Scientist: The target is the lipopolysaccharide export protein LptA from Chromatiaceae: MLTVTVMPITLALESDQYQPMYVEADAAELDEKQMTSLYIGHVEVTQGSLFIQADEVLVHHKPDRRAEKIIAIGQPVRYRQQLDDDPEEVKGRALRMEYEADREELTLIDEAVLIQGEDRFASDRIVYNRITDRVTAGSSAQGRERVKIRIEPESEPNPESESQPASTQ

The starting binder is a nanobody, numbered sequentially rather than by an antibody scheme: QLQLVESGGGLVQAGGSLRLSCTASGSILFAGWFRQGPGKEREFVASISPNGDSTYYVDSVKGRFTISRDNAKNTLYLQMNSLKSEDTAVYYCAATNLLALLGFDHWGKGTRVTVSS

Modelled complex:
Amino acid sequence: MLTVTVMPITLALESDQYQPMYVEADAAELDEKQMTSLYIGHVEVTQGSLFIQADEVLVHHKPDRRAEKIIAIGQPVRYRQQLDDDPEEVKGRALRMEYEADREELTLIDEAVLIQGEDRFASDRIVYNRITDRVTAGSSAQGRERVKIRIEPESEPNPESESQPASTQ
Amino acid sequence: QLQLVESGGGLVQAGGSLRLSCTASGSILFAGWFRQGPGKEREFVASISPNGDSTYYVDSVKGRFTISRDNAKNTLYLQMNSLKSEDTAVYYCAATNLLALLGFDHWGKGTRVTVSS
């Protein structure tokens, strides 16, 4: 009797970058020679906890079709994603967003806002690196406008009257 | 539910040739081949566009392997020539039937290729 054992070695992939990426849009234009996909109209991108909402999205992909770089445009582009092993989300918006997948680095461009827990950053340019959890904004991110930052004090048990808007542009 | 079944694996001497097939239970769009050698992570081998117009290969197989497809039969092929011992692996077929998906969401169970010297 022949015994056949198929033992695939499967690595558990918990992080977003190893999940399939799904895109919904009104239209798509695929260029496999340049390895790009352009999505137009009410675009929603999902990859695990990653979510991007935009008017247009251009994806540069690798030969295995994983995303390498994502460029999104909208009024605004909206972003949210959880950190690995942390249920809190990082949220962002801007008129233009660029994401470099291998570096896990997000660049928010024009009318940029990043929200990290209760902390809020606003500038014309914000760079967020998800690996280091580092935020760079304003001239350090090659922007031209001053940075506005609101850091919330640590929460207290009775918050109803303590929540106030951060800075406004 | 889309199913992918690989065939054509086996034992072959170094320098030899082998042709793998992957039959899908329905239409497929983007498709590719991956492999996993003993004690190694799964790696990309080749990919092909829905109409077959574009193909891509990992550098280690360029010039030796050819990916192709027959859409009338929902079948993907991998022609492997000039086989080397480092080509020994379980070969997996991957595909999607969604245009709006990046990457692959359907996988076969694999077919074993062993290259002996």

Where does it sit?

Colleague: Its loop at 100–104 makes backbone hydrogen bonds with target Met21, Val23 and Arg65, while other binder residues surround the target loops carrying Glu32 and Pro63–Arg65. All structures and binding outcomes here are computed predictions, not measurements.

Scientist: Take p.Ser47Tyr + p.Tyr56Leu. Binder Ser47 and Tyr56 hydrogen-bond to the target backbone at Pro63 and Glu32, respectively, and the tyrosine rests against target Met35 and Pro63. Gain, loss, or wash?

Colleague: A predicted loss, with no reliable placement of the binder. Leucine cannot make the tyrosine's hydrogen bond, and a ring at 47 may be too bulky, but either replacement could be responsible.

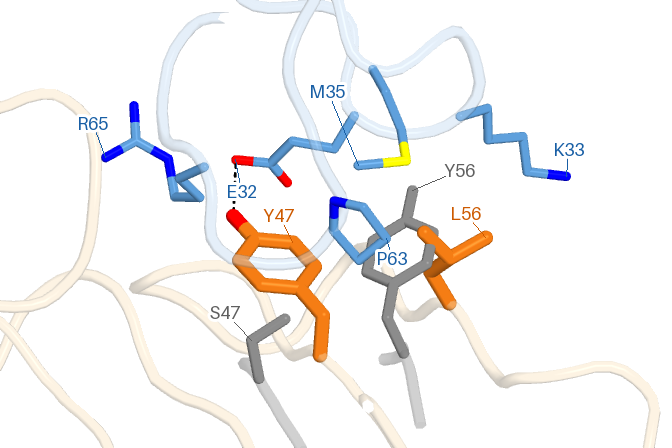
The p.Ser47Tyr + p.Tyr56Leu sites, with old side chains gray, new ones orange, and target residues, including Glu32, Met35 and Pro63, blue. Dashes in these pictures mark polar contacts in a single prediction; only those that persist from model to model count as bonds in the text.

Scientist: Binder Phe30 lies against target Glu32 and Arg65, and binder Ala100 shares a backbone hydrogen bond with target Val23. With p.Phe30Tyr + p.Ala100Ser, is binding tightened or loosened?

Colleague: Greatly loosened, by the look of the prediction. No convincing complex emerges. Each replacement adds a hydroxyl that might be costly to bury, though this pair cannot separate them.

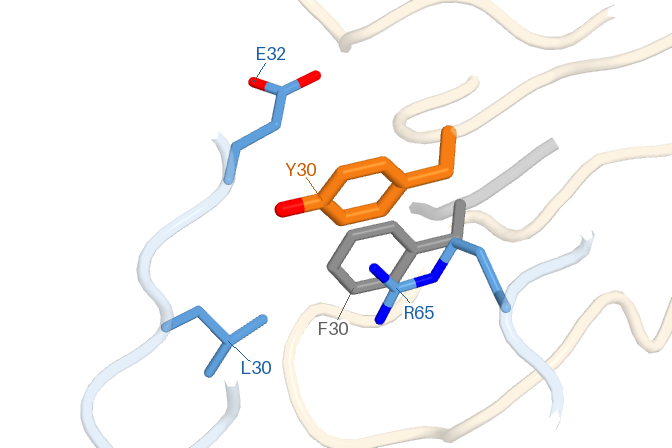
The p.Phe30Tyr replacement beside target Leu30, Glu32 and Arg65.

Scientist: Binder Asp105 grazes target Tyr22. In which direction does p.Asp105Asn push binding?

Colleague: Nowhere; predicted binding stays about level. Asparagine settles against target Pro20 and Tyr22 without evident benefit, so the starting sequence remains the working design.

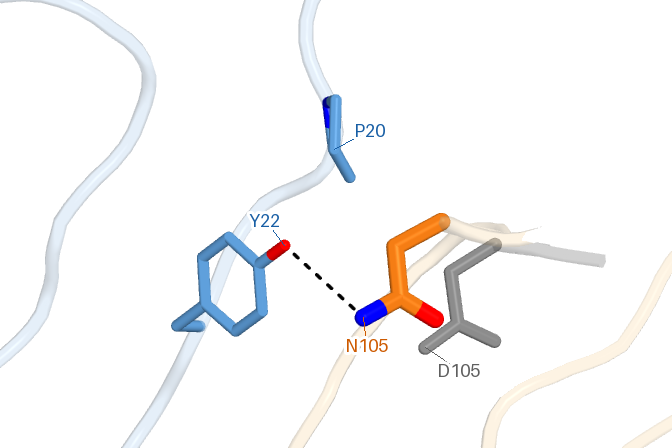
The p.Asp105Asn replacement beside target Pro20 and Tyr22.

Scientist: Binder Ser49 only just reaches target Glu32. Does p.Ser49Tyr confer improved recognition?

Colleague: Yes, predicted recognition improves, and Tyr49 joins the working design. Its ring rests on target Glu32, plausibly covering more surface. Binder Leu102 also gains contact with target Val23, although binder Leu101 and Gly103 lose their hydrogen bonds to target Arg65.

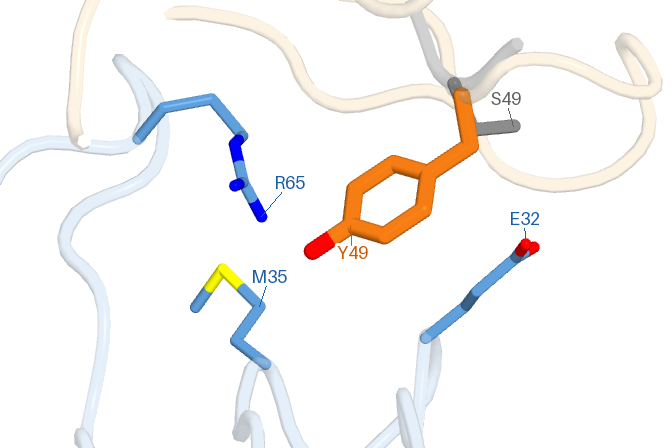
The p.Ser49Tyr replacement with target Glu32, Met35 and Arg65.

Scientist: Binder Ser54 now touches and hydrogen-bonds to target Glu32. Binder Leu98 brushes target Tyr22, and binder Ala100 keeps its backbone bond to target Val23. Quick sanity check on p.Ser54Val + p.Leu98Gln + p.Ala100Leu: gain, loss, or wash?

Colleague: A large predicted loss, leaving the binder's position uncertain. Removing the serine's hydrogen bond is one possible cause, but the replacements are confounded.

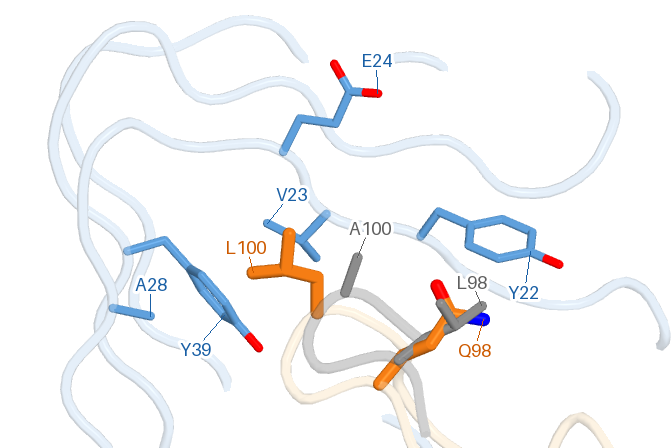
The p.Leu98Gln + p.Ala100Leu sites near target Tyr22, Val23 and Tyr39.

Scientist: Binder Phe30 currently contacts target Leu30 and Arg65. Does p.Phe30Tyr alone tighten or loosen binding?

Colleague: It loosens modelled binding sharply, and no dependable arrangement appears. The added hydroxyl is enough to do harm, perhaps because it lacks room or a polar partner beside target Leu30.

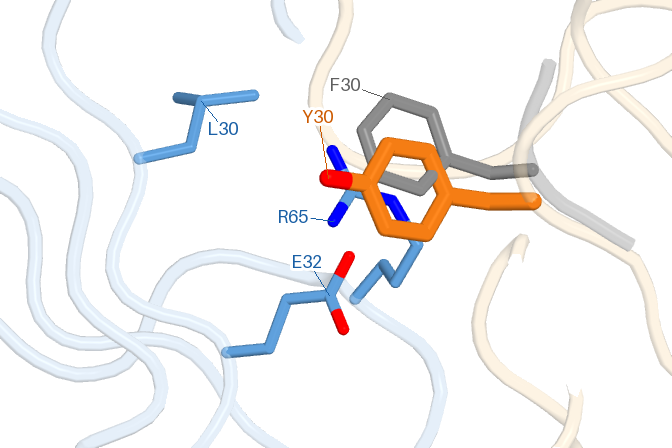
The p.Phe30Tyr replacement among target Leu30, Glu32 and Arg65.

Scientist: Which way does p.Ser54Val alone push binding, given the serine's hydrogen bond to target Glu32?

Colleague: Steeply downward in the prediction, with no trustworthy pose. Valine is branched and lacks a hydroxyl, which probably suits the glutamate poorly. It could account for the triple replacement's loss by itself.

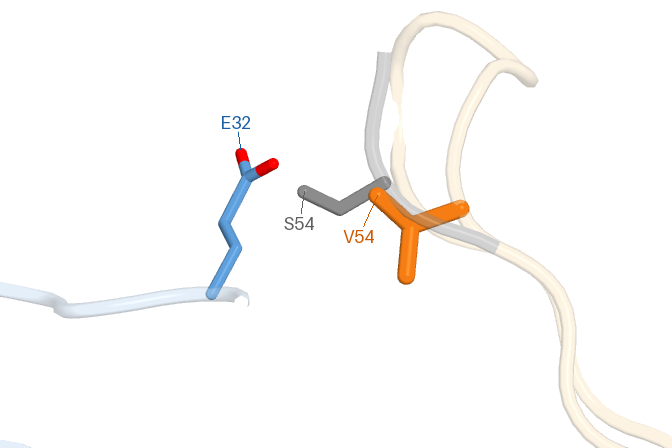
The p.Ser54Val replacement next to target Glu32.

Scientist: Does p.Ser54Asp, at that same contact, improve recognition?

Colleague: No, predicted recognition worsens greatly, and the binder cannot be placed with confidence. Aspartate would likely repel target Glu32. Like valine, it offers no side-chain hydrogen bond donor, so polarity alone seems insufficient.

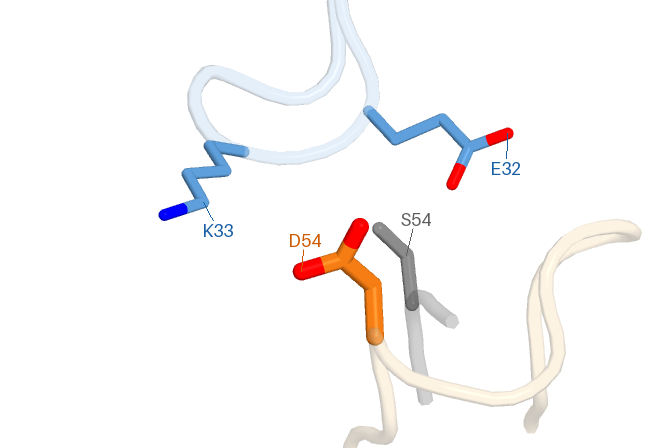
The p.Ser54Asp replacement near target Glu32 and Lys33.

Scientist: Consider p.Tyr49Ser + p.Leu98Gln + p.Ala100Leu. The tyrosine rests on target Glu32, the leucine skims target Tyr22, and the alanine's backbone bonds to target Val23. Gain, loss, or wash?

Colleague: A predicted gain, and all three enter the working design. Binder Ser49 has no lasting contact, Gln98 still skims target Tyr22, and Leu100 trades the backbone bond for packing against target Tyr39.

Binder Leu101 and Gly103 recover their bonds to target Arg65, and binder Phe30 again meets target Glu32. Meanwhile, binder Leu102 leaves target Val23, and binder Phe104 leaves target Asp64. Hydrophobic packing and restored bonds may explain the gain, but no single replacement can be credited.

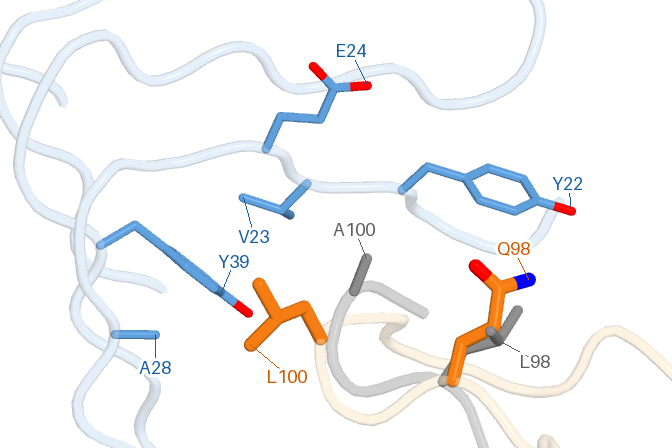
The p.Leu98Gln + p.Ala100Leu sites with target Tyr22, Val23, Ala28 and Tyr39.

Scientist: Binder Phe104 lies against target Arg65. With p.Phe104Met, is binding tightened or loosened?

Colleague: Much loosened, as modelled. Methionine only grazes target Asp64 and Arg65, and binder Leu102 loses contact with target His61. A flat ring probably supports the arginine better than a flexible chain does.

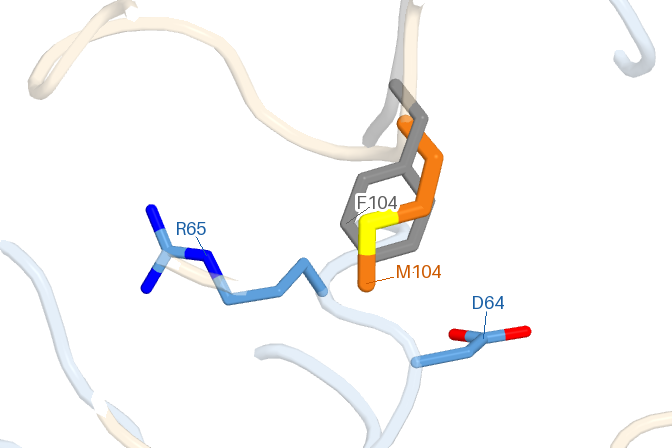
The p.Phe104Met replacement beside target Asp64 and Arg65.

Scientist: Binder Phe30 contacts target Glu32 and Arg65. Binder Leu102 bonds to the backbone of target Met21 and nestles among target Met21, Val59 and His61, while binder Asp105 touches target Pro20. Where does p.Phe30Glu + p.Leu102Tyr + p.Asp105Phe push binding?

Colleague: Far downward, by prediction, with no pose clear enough to read contacts from. Glutamate may repel target Glu32, or tyrosine may overfill the leucine's niche; their separate effects are unknown.

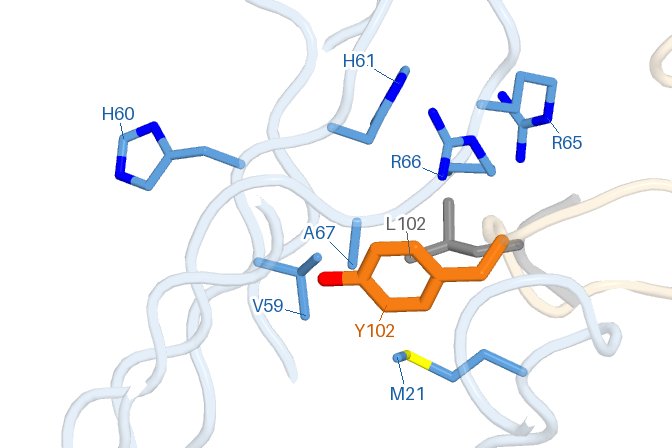
The p.Leu102Tyr replacement, laid onto the earlier design's pose, near target Met21, Val59 and His61.

Scientist: Binder Leu99 leans on target Leu30, and binder Phe104 on target Arg65. Does p.Leu99Pro + p.Phe104Tyr confer improved recognition?

Colleague: Yes, computed recognition improves, and the working design takes both. Proline scarcely reaches target Leu30, while tyrosine keeps the arginine contact. Proline might stiffen the loop, but the contacts do not explain the gain.

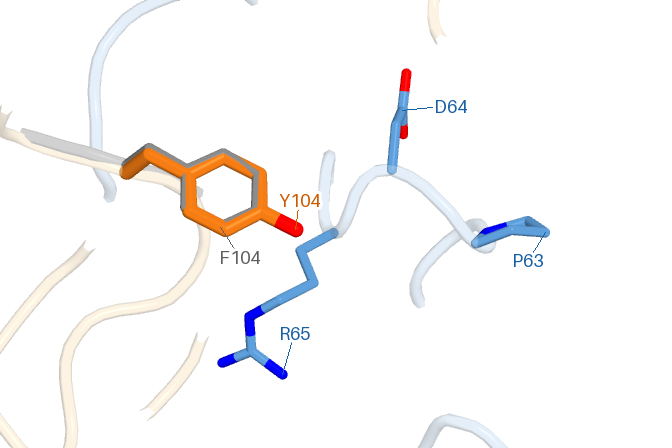
The p.Phe104Tyr replacement with target Pro63, Asp64 and Arg65.

Scientist: Quick check on p.Tyr104Phe, which reverts the ring against target Arg65 while keeping binder Pro99: gain, loss, or wash?

Colleague: A large predicted loss. Phenylalanine still contacts the arginine, so the hydroxyl matters, at least alongside Pro99, for a reason the contacts do not reveal.

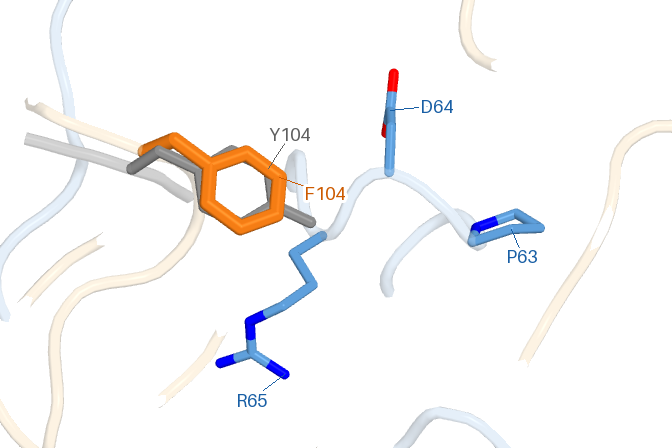
The p.Tyr104Phe replacement with target Pro63, Asp64 and Arg65.

Scientist: Binder Gly103 shares a backbone hydrogen bond with target Arg65. Does p.Gly103Trp tighten or loosen binding?

Colleague: It is expected to loosen it severely, and no credible complex results. This close backbone approach probably needs glycine's small size or flexibility.

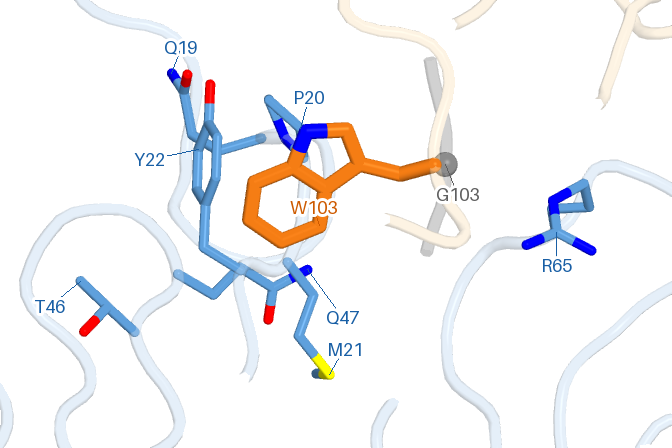
The p.Gly103Trp replacement, laid onto the earlier design's pose, near target Pro20, Met21, Tyr22 and Arg65.

Scientist: Binder Phe30 still contacts target Glu32 and Arg65, and binder Gln98 brushes target Tyr22. In which direction does p.Phe30Asp + p.Gln98Met push binding?

Colleague: Strongly downward in the prediction, with the placement unresolved. Exchanging a ring for a negative charge beside target Glu32 seems the likelier cause, though this variant does not isolate it.

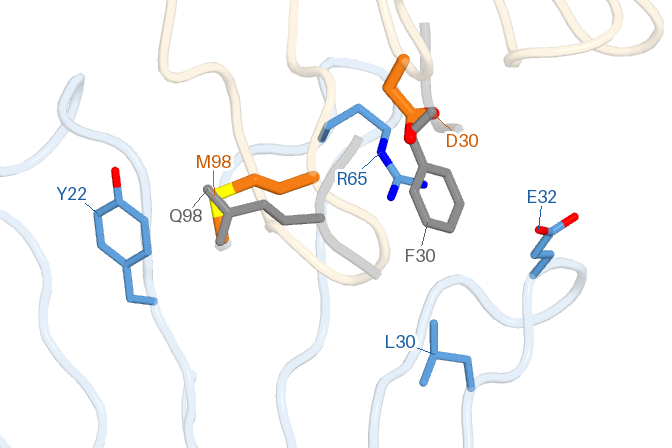
The p.Phe30Asp + p.Gln98Met sites with target Tyr22, Leu30, Glu32 and Arg65.

Scientist: Binder Leu100 now lightly touches target Met21, Val23, Ala28 and Tyr39. Does p.Leu100Lys improve recognition?

Colleague: No, predicted recognition is far worse, without a reliable pose. These neighbours are largely nonpolar, so burying a charge among them is probably costly.

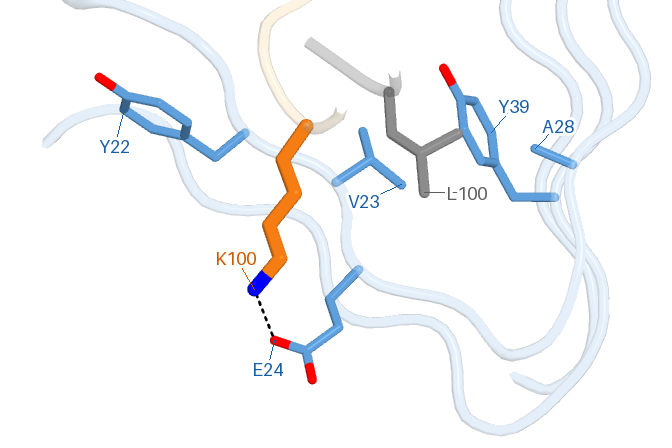
The p.Leu100Lys replacement near target Val23, Ala28 and Tyr39.

Scientist: Which design is best overall?

Colleague: The one carrying p.Leu98Gln + p.Leu99Pro + p.Ala100Leu + p.Phe104Tyr. Its predicted binding is far better than the start's, with moderate confidence in the interface. Its sequence is: QLQLVESGGGLVQAGGSLRLSCTASGSILFAGWFRQGPGKEREFVASISPNGDSTYYVDSVKGRFTISRDNAKNTLYLQMNSLKSEDTAVYYCAATNQPLLLGYDHWGKGTRVTVSS

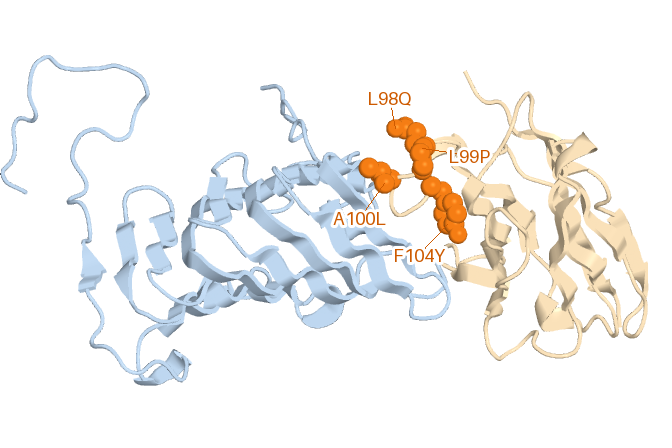
The whole final complex, with the target pale blue, the binder pale orange and side chains that differ from the start as orange spheres.

Scientist: What does this target want from a binder?

Colleague: The predictions favor a binder loop whose Leu101, Leu102 and Gly103 make backbone hydrogen bonds with target Met21 and Arg65. They favor rings against that arginine: phenylalanine at binder position 30 and, alongside Pro99, tyrosine at 104. A nonpolar side chain at binder position 100 suits the patch around target Tyr39. Binder Ser47 and Tyr56 supply further hydrogen bonds, while binder Phe34 and Phe44, never varied, cover the target's Pro63–Asp64 loop.

The predictions disfavor tyrosine at binder position 30, valine or aspartate for Ser54, lysine at 100, tryptophan at 103 and methionine at 104. Acids at 30 and tyrosine at 102 are also suspect, though seen only in combinations.